# Substitutions in a minibinder against a DUF2441 domain-containing protein

The target was a DUF2441 domain-containing protein from Phocaeicola.

Target sequence: MNIKEKTVFHICRHKELANILKEGEIFYTDRFTLEPYHKDGKNQKEISAERARIKVDPNLPIRTKSMHICLEKDLEKWKNKLITANHKWYRIFKLSATGKVFWADSYEYDGGNYAKYWQGCDPNSEEARIEGLFQGEYQILETIEKKG

Starting binder sequence: MSRRERRRRHRLRVRNGIQFQIFYVRYFLREVREGNLSPEEIVAQFRDLVENLVDIVRLIFFDR

The two are predicted to dock like this:
Amino acid sequence: MNIKEKTVFHICRHKELANILKEGEIFYTDRFTLEPYHKDGKNQKEISAERARIKVDPNLPIRTKSMHICLEKDLEKWKNKLITANHKWYRIFKLSATGKVFWADSYEYDGGNYAKYWQGCDPNSEEARIEGLFQGEYQILETIEKKG
Amino acid sequence: MSRRERRRRHRLRVRNGIQFQIFYVRYFLREVREGNLSPEEIVAQFRDLVENLVDIVRLIFFDR
Repeated sequence: MNIKEKTVFHICRHKELANILKEGEIFYTDRFTLEPYHKDGKNQKEISAERARIKVDPNLPIRTKSMHICLEKDLEKWKNKLITANHKWYRIFKLSATGKVFWADSYEYDGGNYAKYWQGCDPNSEEARIEGLFQGEYQILETIEKKG
Repeated sequence: MSRRERRRRHRLRVRNGIQFQIFYVRYFLREVREGNLSPEEIVAQFRDLVENLVDIVRLIFFDR
């Protein structure tokens, strides 16, 4: 679905990557993440999710080629998921995003229910922890939270 | 969309692709140096870096 200048959020735990993301600057999503390839099972989840994507609809966005964003209402849930007491460094960016987004319930991803994950989810759902797979243009509006 | 705006967006995409590719290469080399990746992970991440580089090359020469 299409969005234009929509306020969304991104949590970044990589100092060097976050240092690229300067306030006021405009960026385009052509990134992937290296984290899914760890032996601790993250690689298996991404492999299974990608297989399910192809079966459900190969036109759905590839997770590793998308920027993962969230809405303000989901921000606290995402902080609790992504930032533990052992994380010594992070930034949370507020963005203005223009492009295409696929909204899904990340609880379904965590539970291994990839076909249901790829059905998408109403971004207004209060029960879900909504994530957006975003492809497009974004502007860094501000850094709303930081550690380190 | 205007021709000027298309050229601006193209330049931004190229710049951003290069910036992020430099980060991904540095991150990969650090993870290898620190022993954080299995041989299978090294191969998989190297493949992803090559694919990303190919995407950047396509953007520079074939996408407008």

All structures and outcomes were computed predictions of the binding interface, not measurements.

Trial 1. R13K replaced an arginine in the binder's first helix that lay against target Tyr28 and formed a salt bridge with target Asp30. Predicted affinity was essentially unchanged, and the starting design remained the incumbent. Lysine kept the Tyr28 contact but lost the bridge, while binder Phe23 and Tyr24 picked up target Pro36. The bridge was apparently dispensable here.

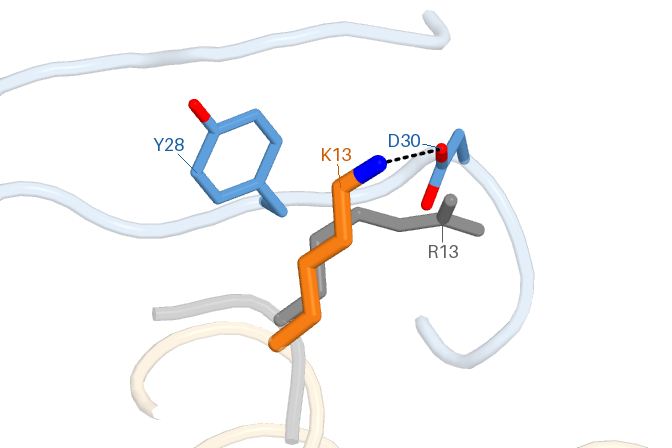
R13K near target Tyr28 and Asp30, with the old side chain in gray, the new one in orange and target residues in blue. Here and below, any dashes link polar atoms that lie close in one sampled model; the discussion ignores those that don't recur across predictions.

Trial 2. F23I/Y24F/N52D altered both helices. Binder Phe23 had rested on target His14, Glu16 and Leu17, whereas Tyr24 only grazed target Arg31, Phe32 and Leu34, and Asn52 grazed target Asp30. By the model, the variant was about as likely to bind as the incumbent, which stayed. Ile23 contacted target Glu16 and Ile20, and Phe24 settled on target Thr33, Leu34 and Pro36. Asp52 hydrogen-bonded to target Thr33 and paired with target Lys65. These gains may have been offset as position 23 left His14 and Leu17 and binder Phe20 left target Phe27.

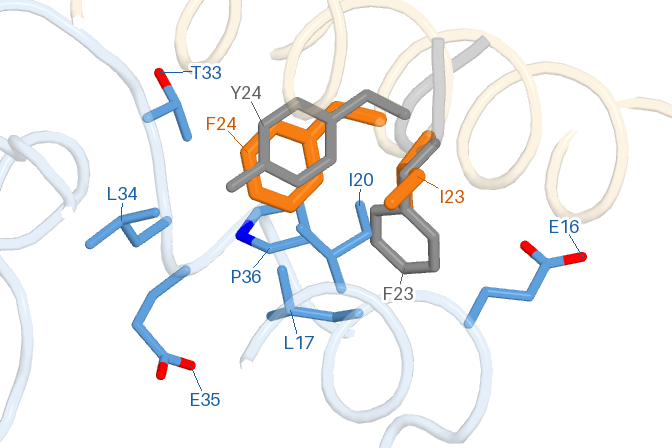
Y24F and F23I with target Glu16, Leu17, Ile20 and Thr33 to Pro36.

Trial 3. E41L/D48V removed two acids from the second helix. Binder Glu41 had touched target Tyr37, His38 and Lys39, hydrogen-bonding to the Lys39 backbone; Asp48 had brushed target Tyr37. The pair was predicted to leave binding about level and was not kept. Leu41 met target Asn43 and Ile47 instead, and Val48 only skimmed target Thr64, suggesting an even exchange of contacts.

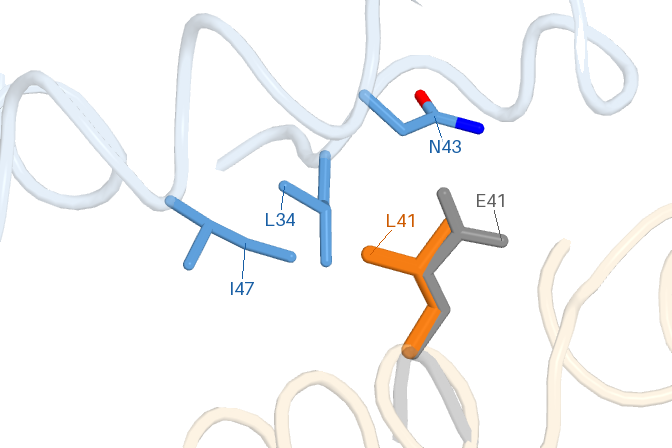
E41L with target Leu34, Asn43 and Ile47, the old binder overlaid on the new pose.

Trial 4. F28H/R30E changed binder Phe28, which had no consistent target contact, and Arg30, which formed a salt bridge with target Glu16. The variant was expected to be a weaker binder and was discarded. It could not be placed reliably on the target. Charge reversal beside Glu16 may have turned attraction into repulsion, though the histidine could also have contributed.

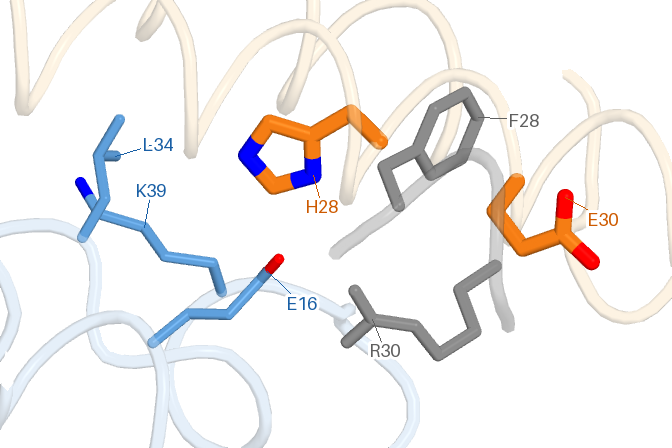
R30E and F28H with target Glu16, Leu34 and Lys39.

Trial 5. S38T added a methyl group to a binder loop residue that lightly touched target Lys39. No appreciable change in affinity was expected, and the incumbent stood. Thr38 made no lasting contact, consistent with a peripheral position, although binder Tyr24 gained contacts with target Pro36 and the Thr33 backbone.

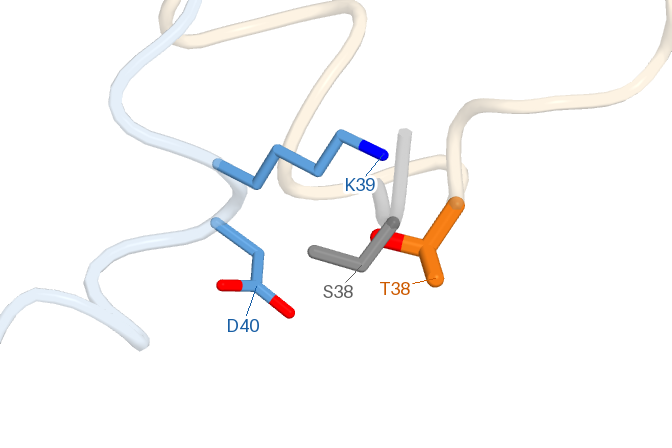
S38T near target Lys39 and Asp40.

Trial 6. Q19L/F28D/N52K replaced binder Gln19, which lay on target Ile20, Phe28, which had no regular partner, and Asn52, at the edge of target Asp30. The combination was predicted to diminish binding and was dropped. No dependable pose emerged. Lys52 may have been repelled by target Lys65, with which aspartate had paired in trial 2, but the substitutions could not be judged separately.

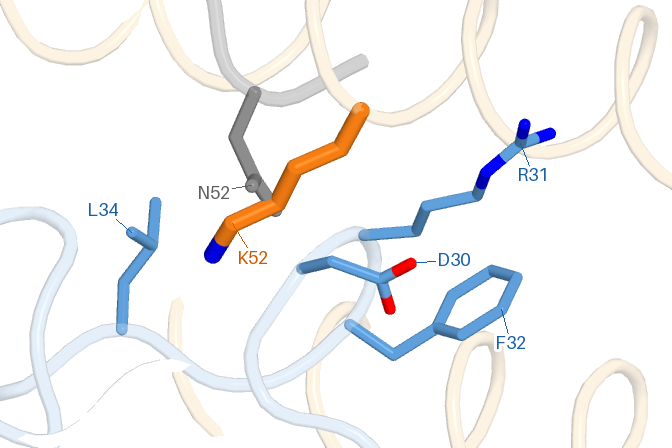
N52K with target Asp30, Arg31, Phe32 and Leu34.

Trial 7. A44F/Q45F/N52D fell within the second helix, where binder Ala44 and Gln45 both touched target Tyr37 and Asn52 had only marginal contact with target Asp30. The set was expected to enhance affinity and became the incumbent. Phe44 lay against target Ile47 and Glu50, and Phe45 against target Asn43. Asp52 again engaged target Thr33 and Lys65. Binder Glu40 also reached target Ile47 and Arg51, and binder Asp48 hydrogen-bonded to target Thr64. The rings probably buried more surface while the acids met complementary charges, but no single substitution could be credited.

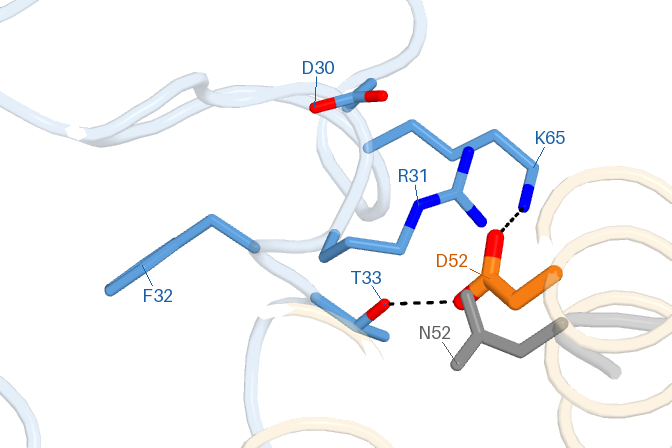
N52D with target Asp30 to Thr33 and Lys65.

Trial 8. F23M/E31M/D55E exchanged binder Phe23, seated on target His14, Glu16 and Leu17, along with Glu31 and Asp55, which skirted target His38 and Arg31, respectively. The model rated this variant less likely to bind, so it was set aside. Met23 retained Glu16 and Leu17 but not His14, and neither Met31 nor Glu55 found a steady partner. Binder Phe45 gained target Tyr37, but binder Phe20 lost target Leu21. Looser packing along the first helix was one possible cause.

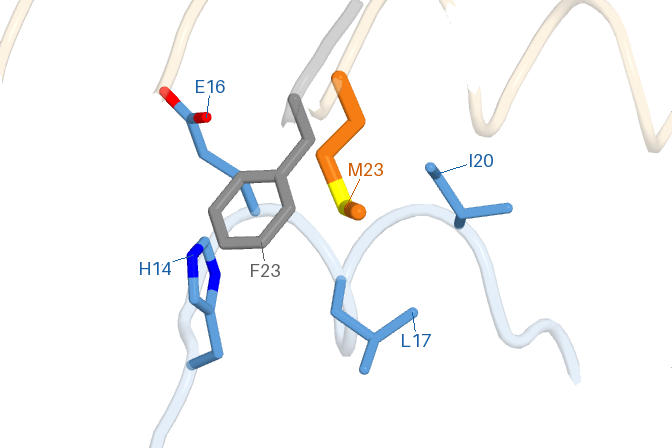
F23M with target His14, Glu16, Leu17 and Ile20.

Trial 9. R13D/F20S replaced binder Arg13, the partner of target Tyr28 and Asp30, and Phe20, which nestled among target Leu17, Ile20, Leu21 and Phe27. It was expected to reduce affinity sharply and was rejected. The model found no convincing bound arrangement. Serine would leave the hydrophobic patch uncovered, and aspartate would face the like charge of Asp30; either or both could have accounted for the loss.

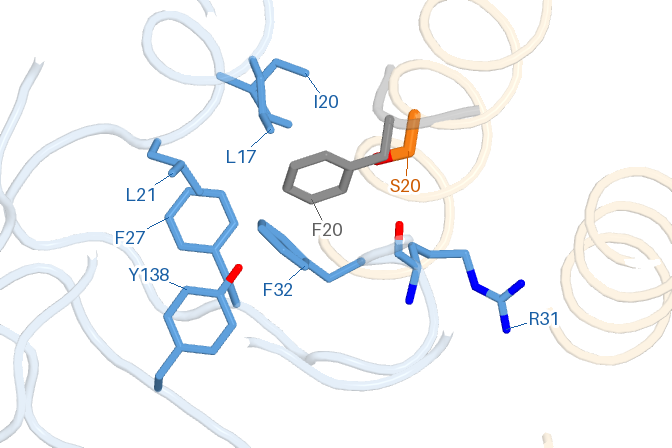
F20S overlaid on the earlier design's pose, with target Leu17, Ile20, Leu21, Phe27, Arg31, Phe32 and Tyr138.

Trial 10. E40G/V57I changed binder Glu40, which leaned on target Ile47 and formed a salt bridge with target Arg51, and Val57, which had no stable target contact. Binding was predicted to diminish, and the incumbent was retained. Neither new residue engaged the target. Binder Phe44, Phe45 and Asp48 also lost target Glu50, Asn43 and Thr64, respectively. Glycine removed the bridge and, being a poor helix former, may have loosened this end of the second helix.

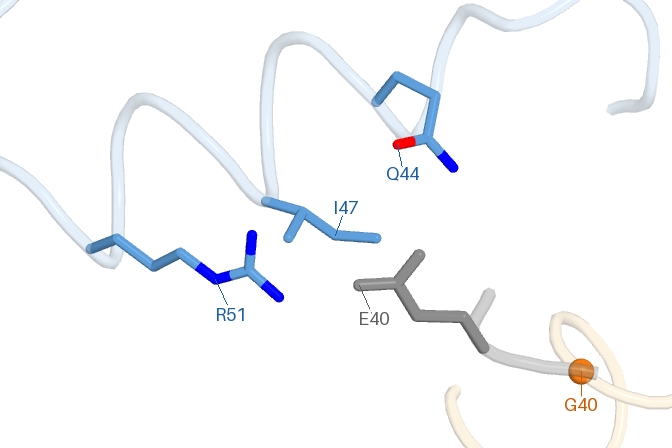
E40G with target Gln44, Ile47 and Arg51.

Trial 11. N16Q/Y24F lengthened binder Asn16, which touched target Phe27, and removed the hydroxyl from Tyr24, which by then rested on target Thr33 and hydrogen-bonded to its backbone. The result was expected to be a stronger binder and replaced the incumbent. Gln16 kept Phe27 and added hydrogen bonds to target Glu25 and the backbone of target Ile26 and Tyr28. Phe24 lay on target Leu34 and Glu35, while binder Tyr27 and Phe28 gained target Tyr37. The longer amide plausibly reached polar groups that asparagine had missed, though its effect was not separated from that of Phe24.

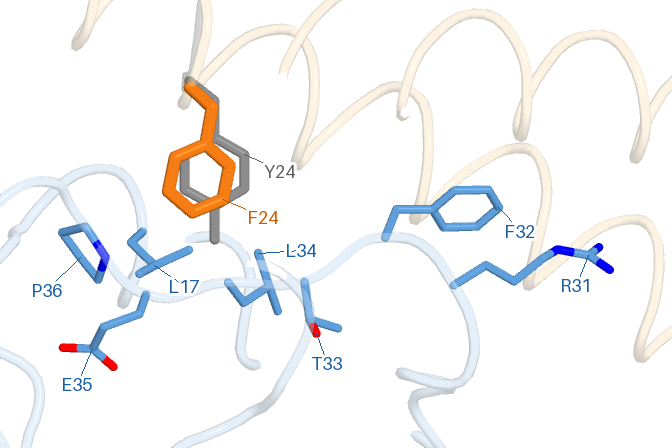
Y24F with target Leu17 and Arg31 to Pro36.

Trial 12. D48N neutralized binder Asp48, which hydrogen-bonded to target Thr64 and formed a salt bridge with target Lys65. This substitution alone was predicted to boost binding and was carried forward. Asn48 kept the hydrogen bond without the bridge, and binder Arg13 packed closer to target Asp30. With binder Glu51 and Asp52 also available to Lys65, the charge may have been redundant, and a neutral amide would cost less to remove from water.

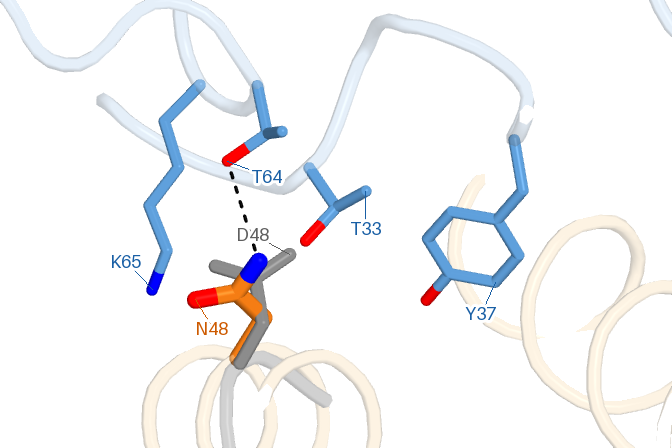
D48N with target Thr33, Tyr37, Thr64 and Lys65.

Trial 13. Q16M/G17M replaced binder Gln16, with its Phe27 contact and hydrogen bonds to Glu25, Ile26 and Tyr28 on the target, and Gly17, which just reached target Phe32. By the model, the variant was far less likely to bind, and it was discarded. Met16 touched target Ile20 and Phe27 but made no hydrogen bonds, and Met17 pressed on target Asp30. Binder Arg8 took over the salt bridge to target Glu25 from binder Arg15, while binder Phe20 and Phe24 lost target Leu21 and Leu34, respectively. Lost polar anchoring and added bulk may together have displaced the helix.

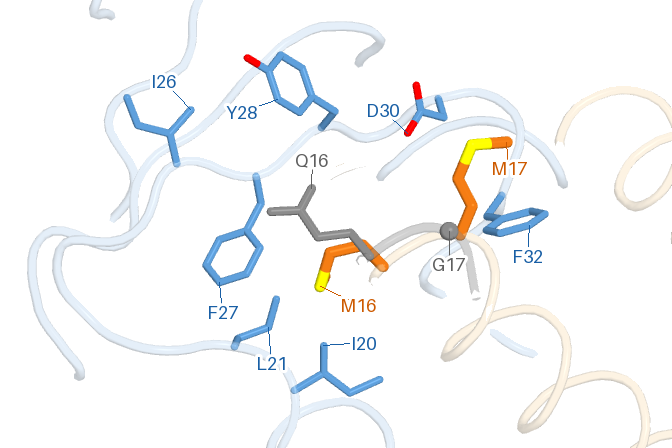
Q16M and G17M with target Ile20, Leu21, Ile26, Phe27, Tyr28, Asp30 and Phe32.

Trial 14. R9N/F20L/L37M changed binder Arg9, lying on target Tyr28; Phe20, then against target Leu17, Ile20, Leu21 and Leu34; and loop residue Leu37, faintly touching target Asn43. The set was expected to reduce affinity and was not adopted. Asn9 added a hydrogen bond to Tyr28, and Met37 remained marginal. Leu20 contacted target Phe32 and Leu34, leaving Leu17, Ile20 and Leu21. Binder Gln16 and Glu31 also lost their links to target Glu25 and Lys39, respectively. As in trial 9, the smaller residue at position 20 may have covered the hydrophobic patch poorly.

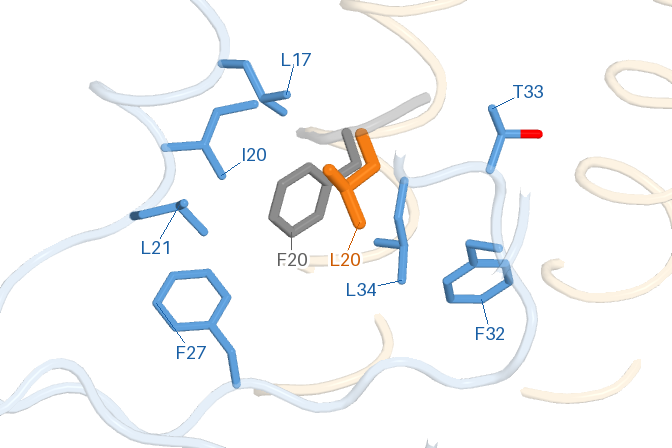
F20L with target Leu17, Ile20, Leu21, Phe27 and Phe32 to Leu34.

Trial 15. F44E put an acid in place of binder Phe44, whose ring lay across target Glu46, Ile47 and Glu50. A weaker binder was expected, and the incumbent stayed. Glu44 made no persistent contact, and binder Phe28 and Glu31 lost target Tyr37 and Lys39, respectively. The carboxylate probably suited neither the nonpolar Ile47 nor the flanking glutamates.

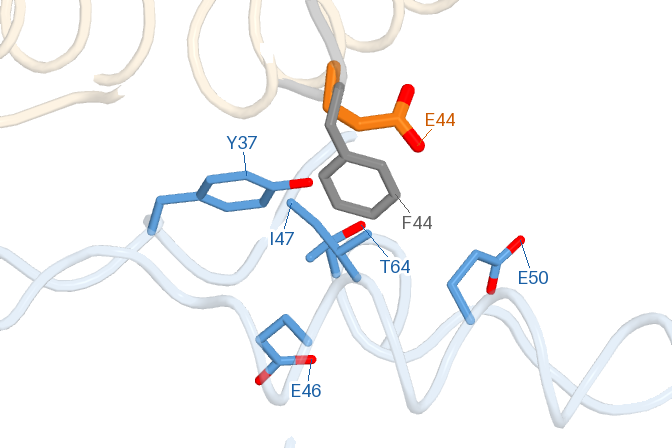
F44E with target Tyr37, Glu46, Ile47, Glu50 and Thr64.

Trial 16. R9Y introduced an aromatic ring where binder Arg9 rested on target Tyr28. It was predicted to diminish binding and was not kept. Tyr9 touched the same residue, so the contacts did not explain the decline.

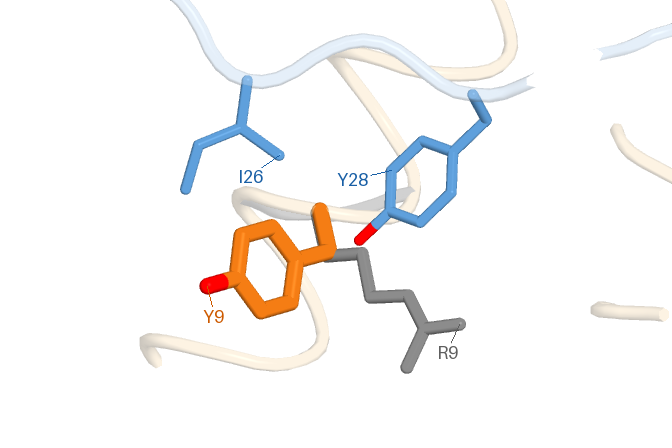
R9Y with target Ile26 and Tyr28.

The best design overall was that of trial 12, carrying N16Q/Y24F/A44F/Q45F/D48N/N52D. It was expected to be a much stronger binder than the starting design, and its interface was modelled with confidence.

Final binder sequence: MSRRERRRRHRLRVRQGIQFQIFFVRYFLREVREGNLSPEEIVFFFRNLVEDLVDIVRLIFFDR

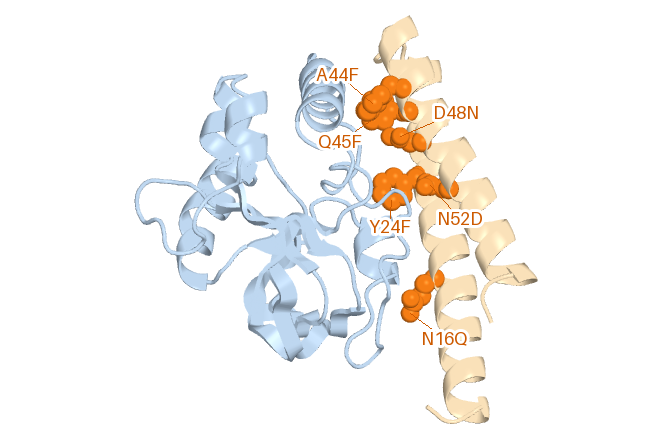
The final complex, with the target in pale blue, the binder in pale orange and side chains differing from the start as orange spheres.

On the binder's first helix, the predictions favored aromatic residues: Phe20 on target Leu17, Ile20, Leu21 and Leu34, supported by Phe23, with Phe24, Tyr27 and Phe28 covering the target loop from Thr33 to Tyr37. Beside them, they favored a long amide at binder position 16 for target Glu25 and the adjoining backbone, and arginine at position 9 against target Tyr28.

On the second helix, they favored Phe44 over target Ile47, Phe45 against target Tyr37 and Asn43, and a neutral amide at position 48 for target Thr64. Acids were accommodated at binder position 40, facing target Arg51, and position 52, facing target Thr33 and Lys65.

The predictions disfavored an acid at binder position 44 and tyrosine at position 9, each tested alone. Less certainly, because these came in combinations, they argued against shrinking binder Phe20, methionines at positions 16 and 17, glycine at 40, and placing like charges opposite target Glu16, Asp30 or Lys65.